# Tuning a minibinder against a bacterial transketolase domain protein

The starting design is an 89-residue minibinder that lays its first strand alongside a strand of its target, a bacterial transketolase C-terminal domain-containing protein.

Target: MLGKANTLREGDDITLVSCGELGHHTLEAAKLLKEKGISAQVLDMATLKPFDEEAIIKAAKKTKAIITIEEHSVNGGLGATVSQIVCANHPVFVTTIGLPDQYLVTGNSLELFAHYGLDARGIAASAQELLNRISRSSS

Starting binder: GKYALLHLFYALSEGGKKVNGGATVFAFDEKKKKIVAILRVKVSAEIFDEVEEFLEEKVKEYAKNISFDEIVKEFKEKFPNVKFEVEKN

A model of the two together, with the target as the first chain:
């Protein structure tokens, strides 16, 4: 359905949000997290306009952390939109990973994603780091 | 009441350094039901973890009693060479 997010995987510990090509890598990251005992929900935001705010609010109520993964600059994109919605509706920890504004690596998409930690291993590592931050903050 | 949300963002370089990163602090007023202030910071890899730790603590203090202006003042004092922007509504 246009403007509706797709839940690719259910999970209770953290929600991983992506759009576009990164959806497959994000789902693979969730499988890596499962091996470490971490249950990750995976949302694919089918479109950014219109944006599925309801899905984000539901995710914020379900998991204590949200990480967004985007194949563009970390500024002004998926992460910025998600963090504003979460803040105004149901605040949880939000982290965004993506590409640097000033650095482009020549090569195919897979080489670019691996270089900047947007492959499955990198996404899983960033998600675990966010959960570790929450553990430090809780007590 | 009031609360704040810390949004961290970054790219990773080889070796796991957080590059081209920053943070946004959203200050929310529950009575007005809106974001009333925003602090936006661009942060180098060398100090990212230090800035993250500082802002995490200030977000907790905001929910208790510290003002947003006091957070900005303390940020300037601790990180005098870091550029930031403040937006208020």
């Amino acid at each position: 359905m246009l403007g509706k997010a797709n839940t690719l995987r259910e999970g209770d510990d953290i929600t991983l949000v992506s759009c576009g090509e990164l959806g497959h890598h994000t789902l693979e990251a969730a499988k890596l997290l499962k091996e470490k005992g971490i249950s990750a929900q995976v949302l694919d935001m089918a479109t950014l306009k219109p944006f599925d705010e309801e899905a984000i609010i539901k995710a914020a109520k379900k998991t204590k952390a949200i990480i967004t993964i985007e194949e563009h600059s970390v500024n002004g994109g998926l992460g910025a939109t998600v963090s504003q919605i979460v803040c105004a509706n149901h605040p949880v920890f939000v982290t965004t990973i993506g590409l640097p504004d000033q650095y482009l690596v020549t090569g195919n998409s897979l080489e670019l994603f691996a270089h900047y930690g947007l492959d499955a291993r990198g996404i899983a590592a960033s998600a675990q780091e966010l959960l570790n931050r929450i553990s430090r903050s809780s007590s | 009441g009031k609360y704040a949300l810390l949004h961290l963002f970054y790219a990773l370089s080889e070796g796991g350094k957080k590059v081209n990163g920053g943070a946004t602090v959203f200050a929310f007023d529950e009575k007005k039901k809106k974001i009333v202030a925003i602090l936006r910071v661009k942060v180098s890899a060398e100090i990212f973890d230090e800035v993250e730790e500082f802002l995490e603590e200030k977000v907790k203090e905001y929910a208790k009693n510290i003002s947003f202006d006091e957070i900005v003042k303390e940020f300037k004092e601790k990180f005098p060479n870091v550029k930031f922007e403040v937006e208020k509504n």

Binder L8 and Y10 make backbone hydrogen bonds with target V94, T96 and G98. On one side, binder L5, F26, F28 and I35 meet the target helix around C87. On the other, the binder's first helix faces target R133.

All structures and outcomes here are computed, and none has been confirmed by experiment. Each candidate adds mutations to the best binder so far, called the reference, and is compared with it.

## 1. H7S+F9Q

Problem: Binder H7 hydrogen-bonds to target S83 and T96, while F9 rests against target V74 and T96. What happens when polar side chains replace both rings?

Solution: Predicted affinity falls sharply, and the binder has no reliable placement. Serine and glutamine probably cannot fill the space the rings occupy.

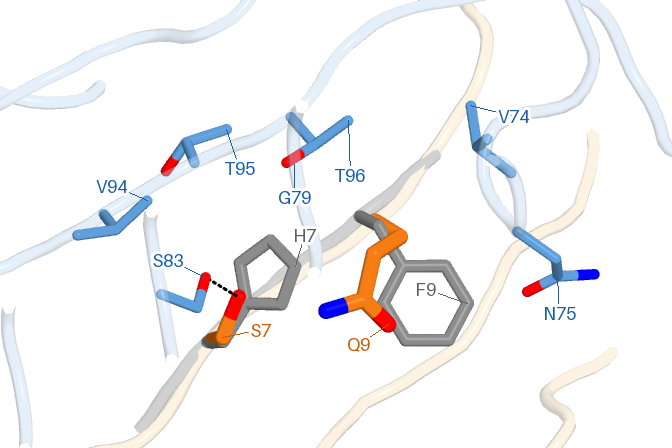
H7S+F9Q near target V74, S83 and T96, with old side chains gray, new ones orange and target residues blue. Dashes in these pictures mark polar contacts in a single prediction; the text follows the consensus of the predictions, so the two can differ.

## 2. I35V+E56P

Problem: Binder I35 touches target C87, and E56, in the first helix, forms a salt bridge with target R133. How do valine and proline fare?

Solution: They are predicted to diminish binding greatly, leaving the complex uncertain. Proline is the likelier cause, since it removes the charge and disrupts helical hydrogen bonding.

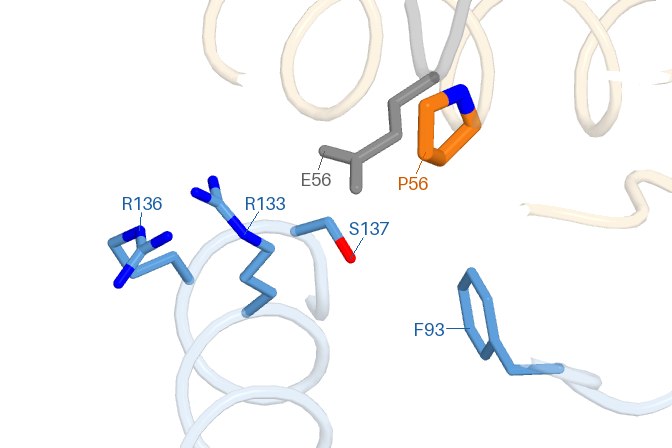
E56P beside target F93, R133 and R136.

## 3. F26Y

Problem: Binder F26, on the second strand, lies against target S83, Q84 and C87. Does adding a hydroxyl matter?

Solution: Predicted affinity rises greatly, making this candidate the reference. Y26 touches the same residues. Elsewhere, binder E52 gains a salt bridge to target R133, and Y10 loses a hydrogen bond to target S126. Tyrosine may suit the polar serine and glutamine nearby, but the contacts do not explain so large a gain.

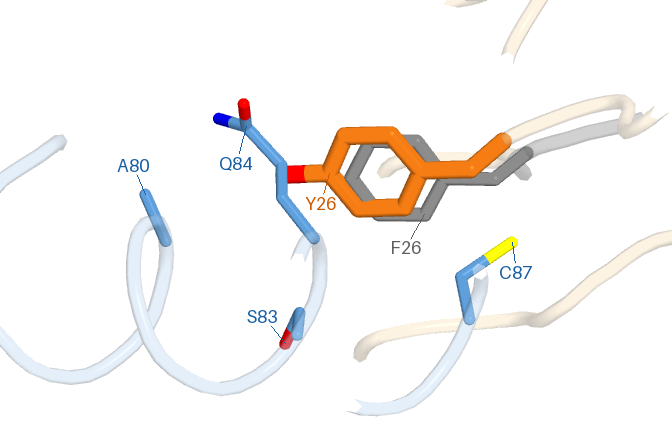
F26Y against target S83, Q84 and C87.

## 4. F9Y+F28Y+F84L

Problem: Binder F9 meets target V74 and T96, F28 meets target A88, and binder F84 has no lasting target contact. What comes of two tyrosines and a leucine?

Solution: The trio is predicted to boost binding and is carried forward. Both tyrosines keep the old contacts, and binder L6 gains a backbone hydrogen bond to target R133. Hydroxyls may suit partly exposed rings, though no single mutation can be credited.

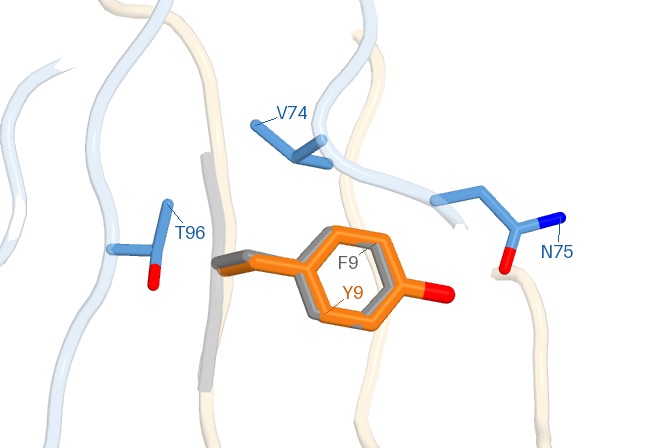
F9Y near target V74, N75 and T96.

## 5. V19L+Y26N+I35F

Problem: Binder Y26 and I35 share target Q84 and C87, while V19 makes no stable contact. What if 26 shrinks as the other two grow?

Solution: Predicted affinity drops steeply, with no dependable binding geometry. Asparagine probably leaves the target helix poorly covered, and phenylalanine may crowd it.

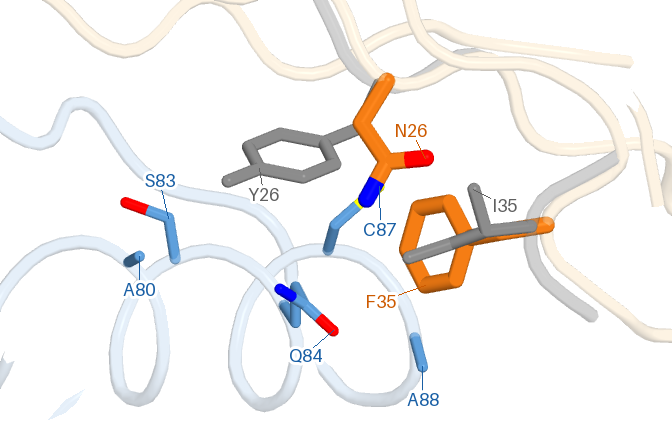
Y26N+I35F overlaid on the reference pose, near target S83, Q84 and C87.

## 6. L6V+Y10V

Problem: Binder L6 has a backbone hydrogen bond to target R133. Y10 pairs with the backbone of target T96 and G98 and leans on T95 and I97. How does strand-favoring valine do at both?

Solution: Predicted affinity falls a long way. V6 only grazes target V94, and V10 keeps just the pairing with target T96. Valine seems too short to replace the ring's packing, which may also steady the paired strands.

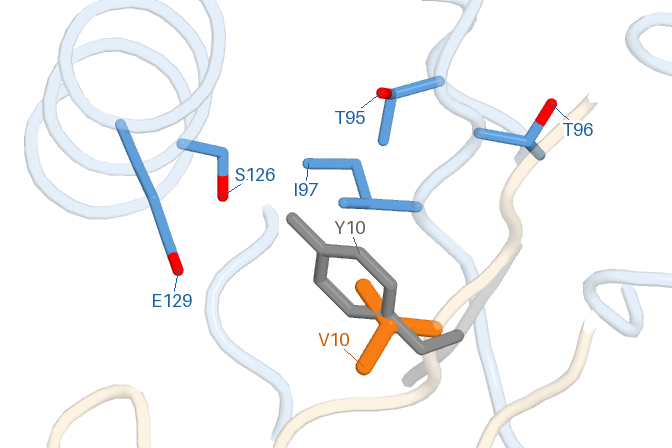
Y10V alongside target T95, T96 and I97.

## 7. L5I+Y26F+K60E

Problem: Binder L5 sits among target V86, C87 and P91, Y26 covers the neighboring helix surface, and K60 hydrogen-bonds to the backbone of target S137. What follows from reshaping L5, restoring F26 and reversing the charge at 60?

Solution: The set is predicted to diminish binding severely, and no clear pose emerges. Undoing F26Y probably contributes, and glutamate cannot donate lysine's hydrogen bond.

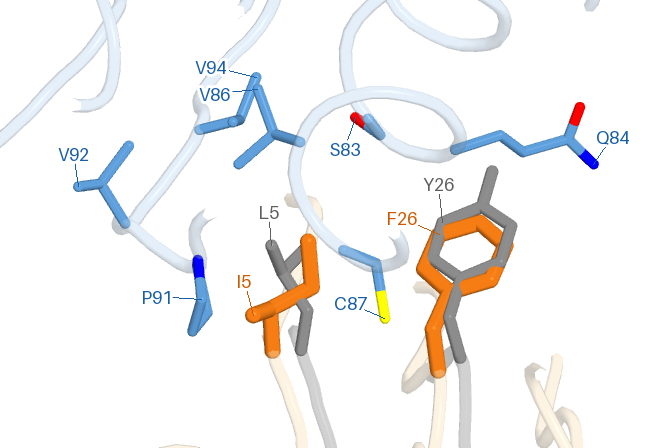
L5I+Y26F around target S83, V86, C87 and P91.

## 8. L5M

Problem: What does a longer, more flexible methionine do where binder L5 meets target V86, C87 and P91?

Solution: Predicted affinity is essentially unchanged, so the reference keeps leucine. M5 retains those contacts and also reaches target S83 and V94. The site apparently accepts either hydrophobic side chain, and extra contacts need not bring a gain.

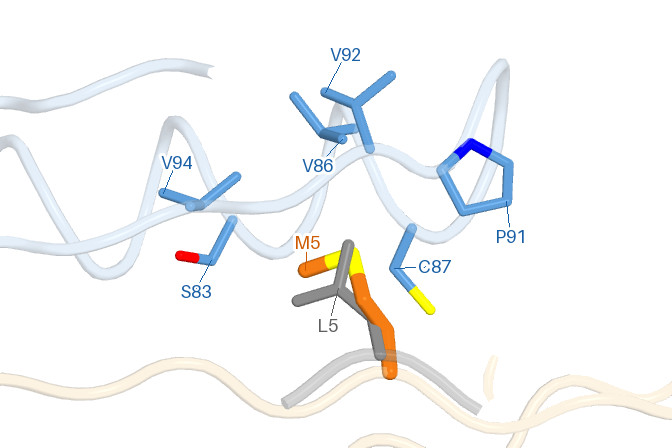
L5M among target V86, C87, P91 and V94.

## 9. Y9S+I35W+K60Y

Problem: Binder Y9 contacts target V74 and T96, I35 contacts target Q84 and C87, and K60 reaches target S137. What is the effect of removing one aromatic side chain and adding two?

Solution: Predicted affinity plunges, and the binder's position becomes unclear. Serine may leave a gap, while tryptophan may be too bulky against the helix.

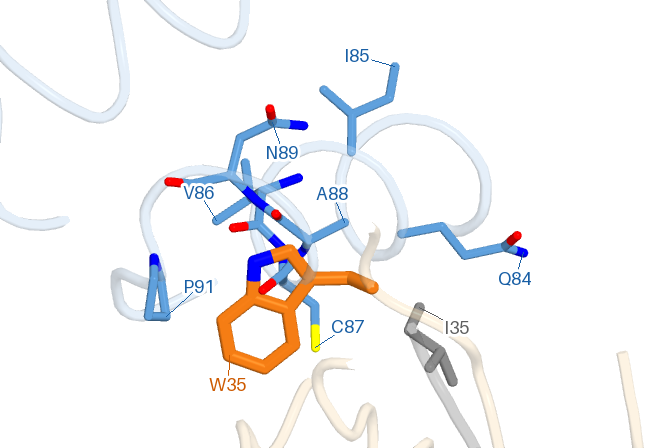
I35W superimposed on the reference pose, near target Q84, C87 and A88.

## 10. L5A+L39A

Problem: Binder L5 nestles against target V86, C87 and P91, whereas L39 has no regular target partner. What happens when both become alanine?

Solution: The pair is predicted to diminish binding substantially. A5 reaches only target C87, and new hydrogen bonds elsewhere do not compensate. Since methionine is tolerated, position 5 probably needs hydrophobic bulk, though L39A could also loosen the binder's fold.

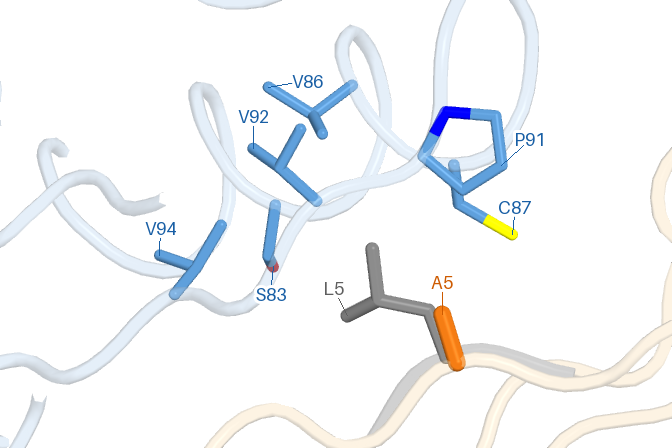
L5A facing target V86, C87 and P91.

## 11. L12H+Y28I

Problem: Binder L12 brushes target G98, H115, Y116 and S126, and Y28 rests on target A88. How do histidine and isoleucine compare?

Solution: Predicted affinity is far lower, with no trustworthy arrangement of the chains. Polarity at 12 or the missing ring at 28 could be responsible, but these light contacts offer little explanation.

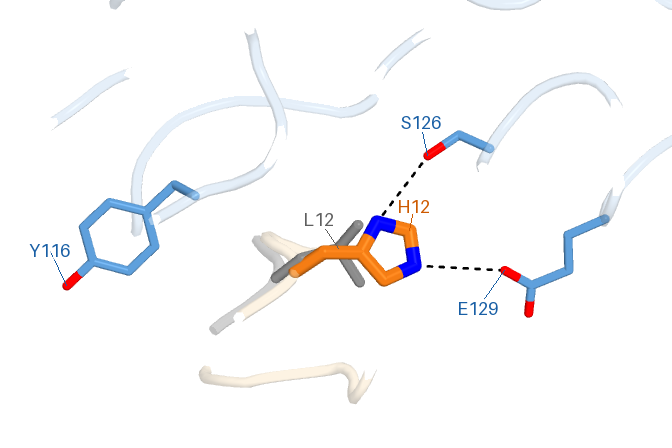
L12H near target Y116, S126 and E129.

## 12. E52D+E56L

Problem: Binder E52 forms a salt bridge with target R136 but lies near the like-charged target E129. E56 pairs with target R133. What if one acid shortens and the other turns hydrophobic?

Solution: Predicted affinity rises, and this candidate becomes the reference. D52 takes over the salt bridge to target R133, while L56 settles against target F93. Together they plausibly ease repulsion and add hydrophobic contact, outweighing binder L6's lost hydrogen bond.

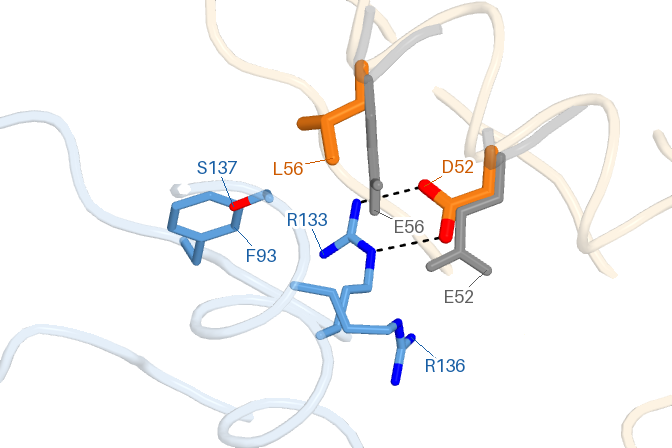
E52D+E56L opposite target F93, R133 and R136.

## 13. Y3P+E14R+D52G

Problem: Binder Y3 hydrogen-bonds to target C87 and touches P91, E14 pairs backbones with target H115, and D52 holds target R133. What do proline, arginine and glycine change?

Solution: Predicted affinity falls, so the reference stands. All three new residues only skim those partners. The lost hydrogen bonds and salt bridge probably account for the decline.

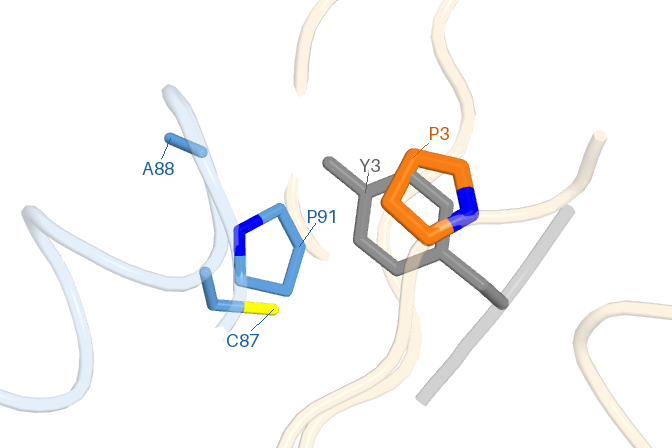
Y3P beside target C87, A88 and P91.

## 14. L8F+Y26N

Problem: Binder L8 pairs with target T96 and touches R133, while Y26 spans target S83, Q84 and C87. What results from gaining a ring at 8 and losing one at 26?

Solution: The exchange is predicted to diminish binding sharply. F8 keeps the backbone pairing but loses target R133, and N26 contacts only target C87. Reduced helix coverage is a likely cause, although L8F may share the blame.

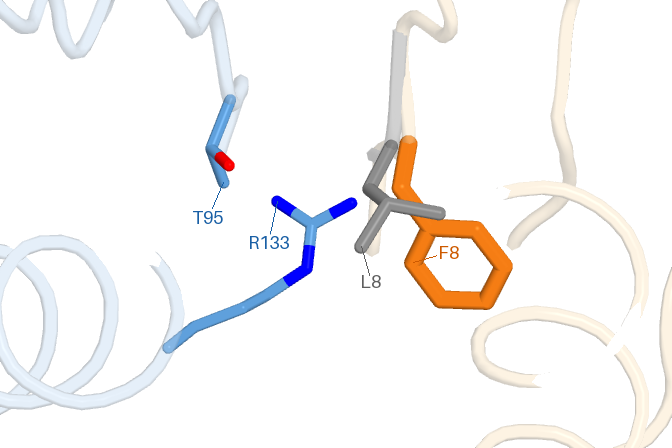
L8F near target T95 and R133.

## 15. Y26A+K60L

Problem: Binder Y26 lies across target S83, Q84 and C87, and K60 bonds to the backbone of target S137. How do nonpolar replacements behave?

Solution: Predicted affinity falls heavily, and the pose is unresolved. Alanine presumably cannot cover the ring's footprint, and leucine's side chain offers no hydrogen bond.

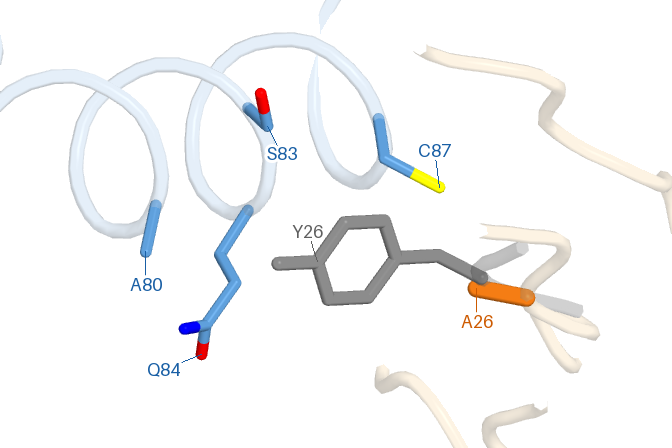
Y26A mapped onto the reference pose, facing target S83, Q84 and C87.

## 16. L6M+L56P

Problem: Binder L6 lightly meets target V94 and R133, and L56 sits against target F93. What do methionine and proline do here?

Solution: A large fall in predicted affinity follows. M6 just brushes target V94, P56 has no lasting target contact, and binder D52 loses its packing against target R133. As in candidate 2, proline probably distorts the binder's helix.

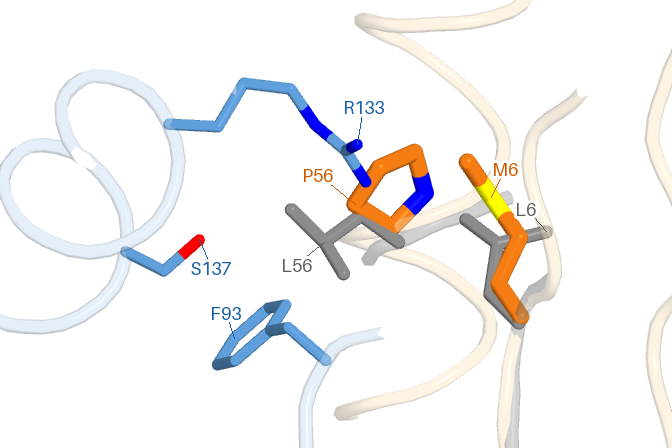
L6M+L56P near target F93, R133 and S137.

## 17. L6E+Y10S+I35E

Problem: Binder L6 grazes target V94 and R133, Y10 lies on target T95 and I97, and I35 meets target Q84 and C87. How are two acids and a serine received?

Solution: They are predicted to diminish binding greatly, and the binder cannot be placed with confidence. Lost ring packing and the cost of burying charge are plausible reasons.

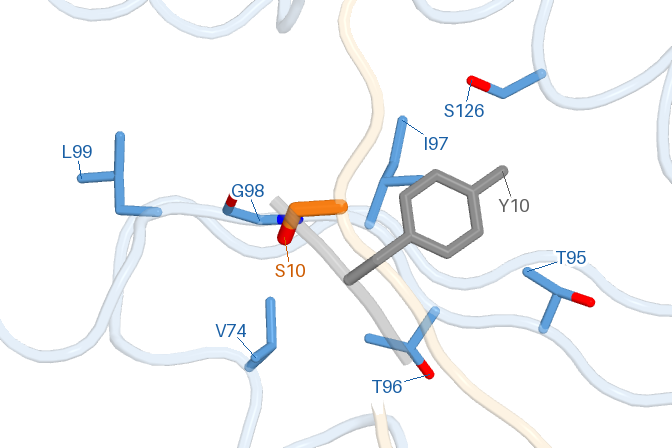
Y10S overlaid on the reference pose, along target T95, I97 and G98.

## What this target wants from a binder

The best design is candidate 12, which carries F9Y+F26Y+F28Y+E52D+E56L+F84L. Its predicted affinity is far above the start's, and its interface is modelled with confidence.

Final binder: GKYALLHLYYALSEGGKKVNGGATVYAYDEKKKKIVAILRVKVSAEIFDEVDEFLLEKVKEYAKNISFDEIVKEFKEKFPNVKLEVEKN

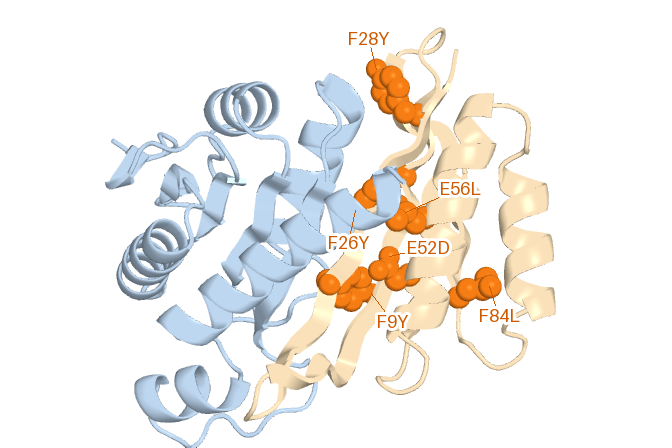
The final complex, with the target pale blue, the binder pale orange and the mutated side chains as orange spheres.

The predictions favor a binder strand paired with target T96 and G98, carrying histidine at 7 and aromatic rings at 9 and 10. Against the target helix around C87, they favor tyrosine at binder position 26, the only gain traced to a single mutation. Leucine or methionine at 5, a ring at 28 and isoleucine at 35 complete that patch. On the binder's helix, the preferred combination is aspartate at 52 for target R133, leucine at 56 for target F93 and lysine at 60 for the backbone of target S137.

The predictions disfavor small or nonaromatic polar replacements for the binder's rings at 7, 9, 10 and 26, alanine at 5, bulky or charged residues at 35, and proline at 56. These warnings all come from combined mutations, so each is less certain for any one position.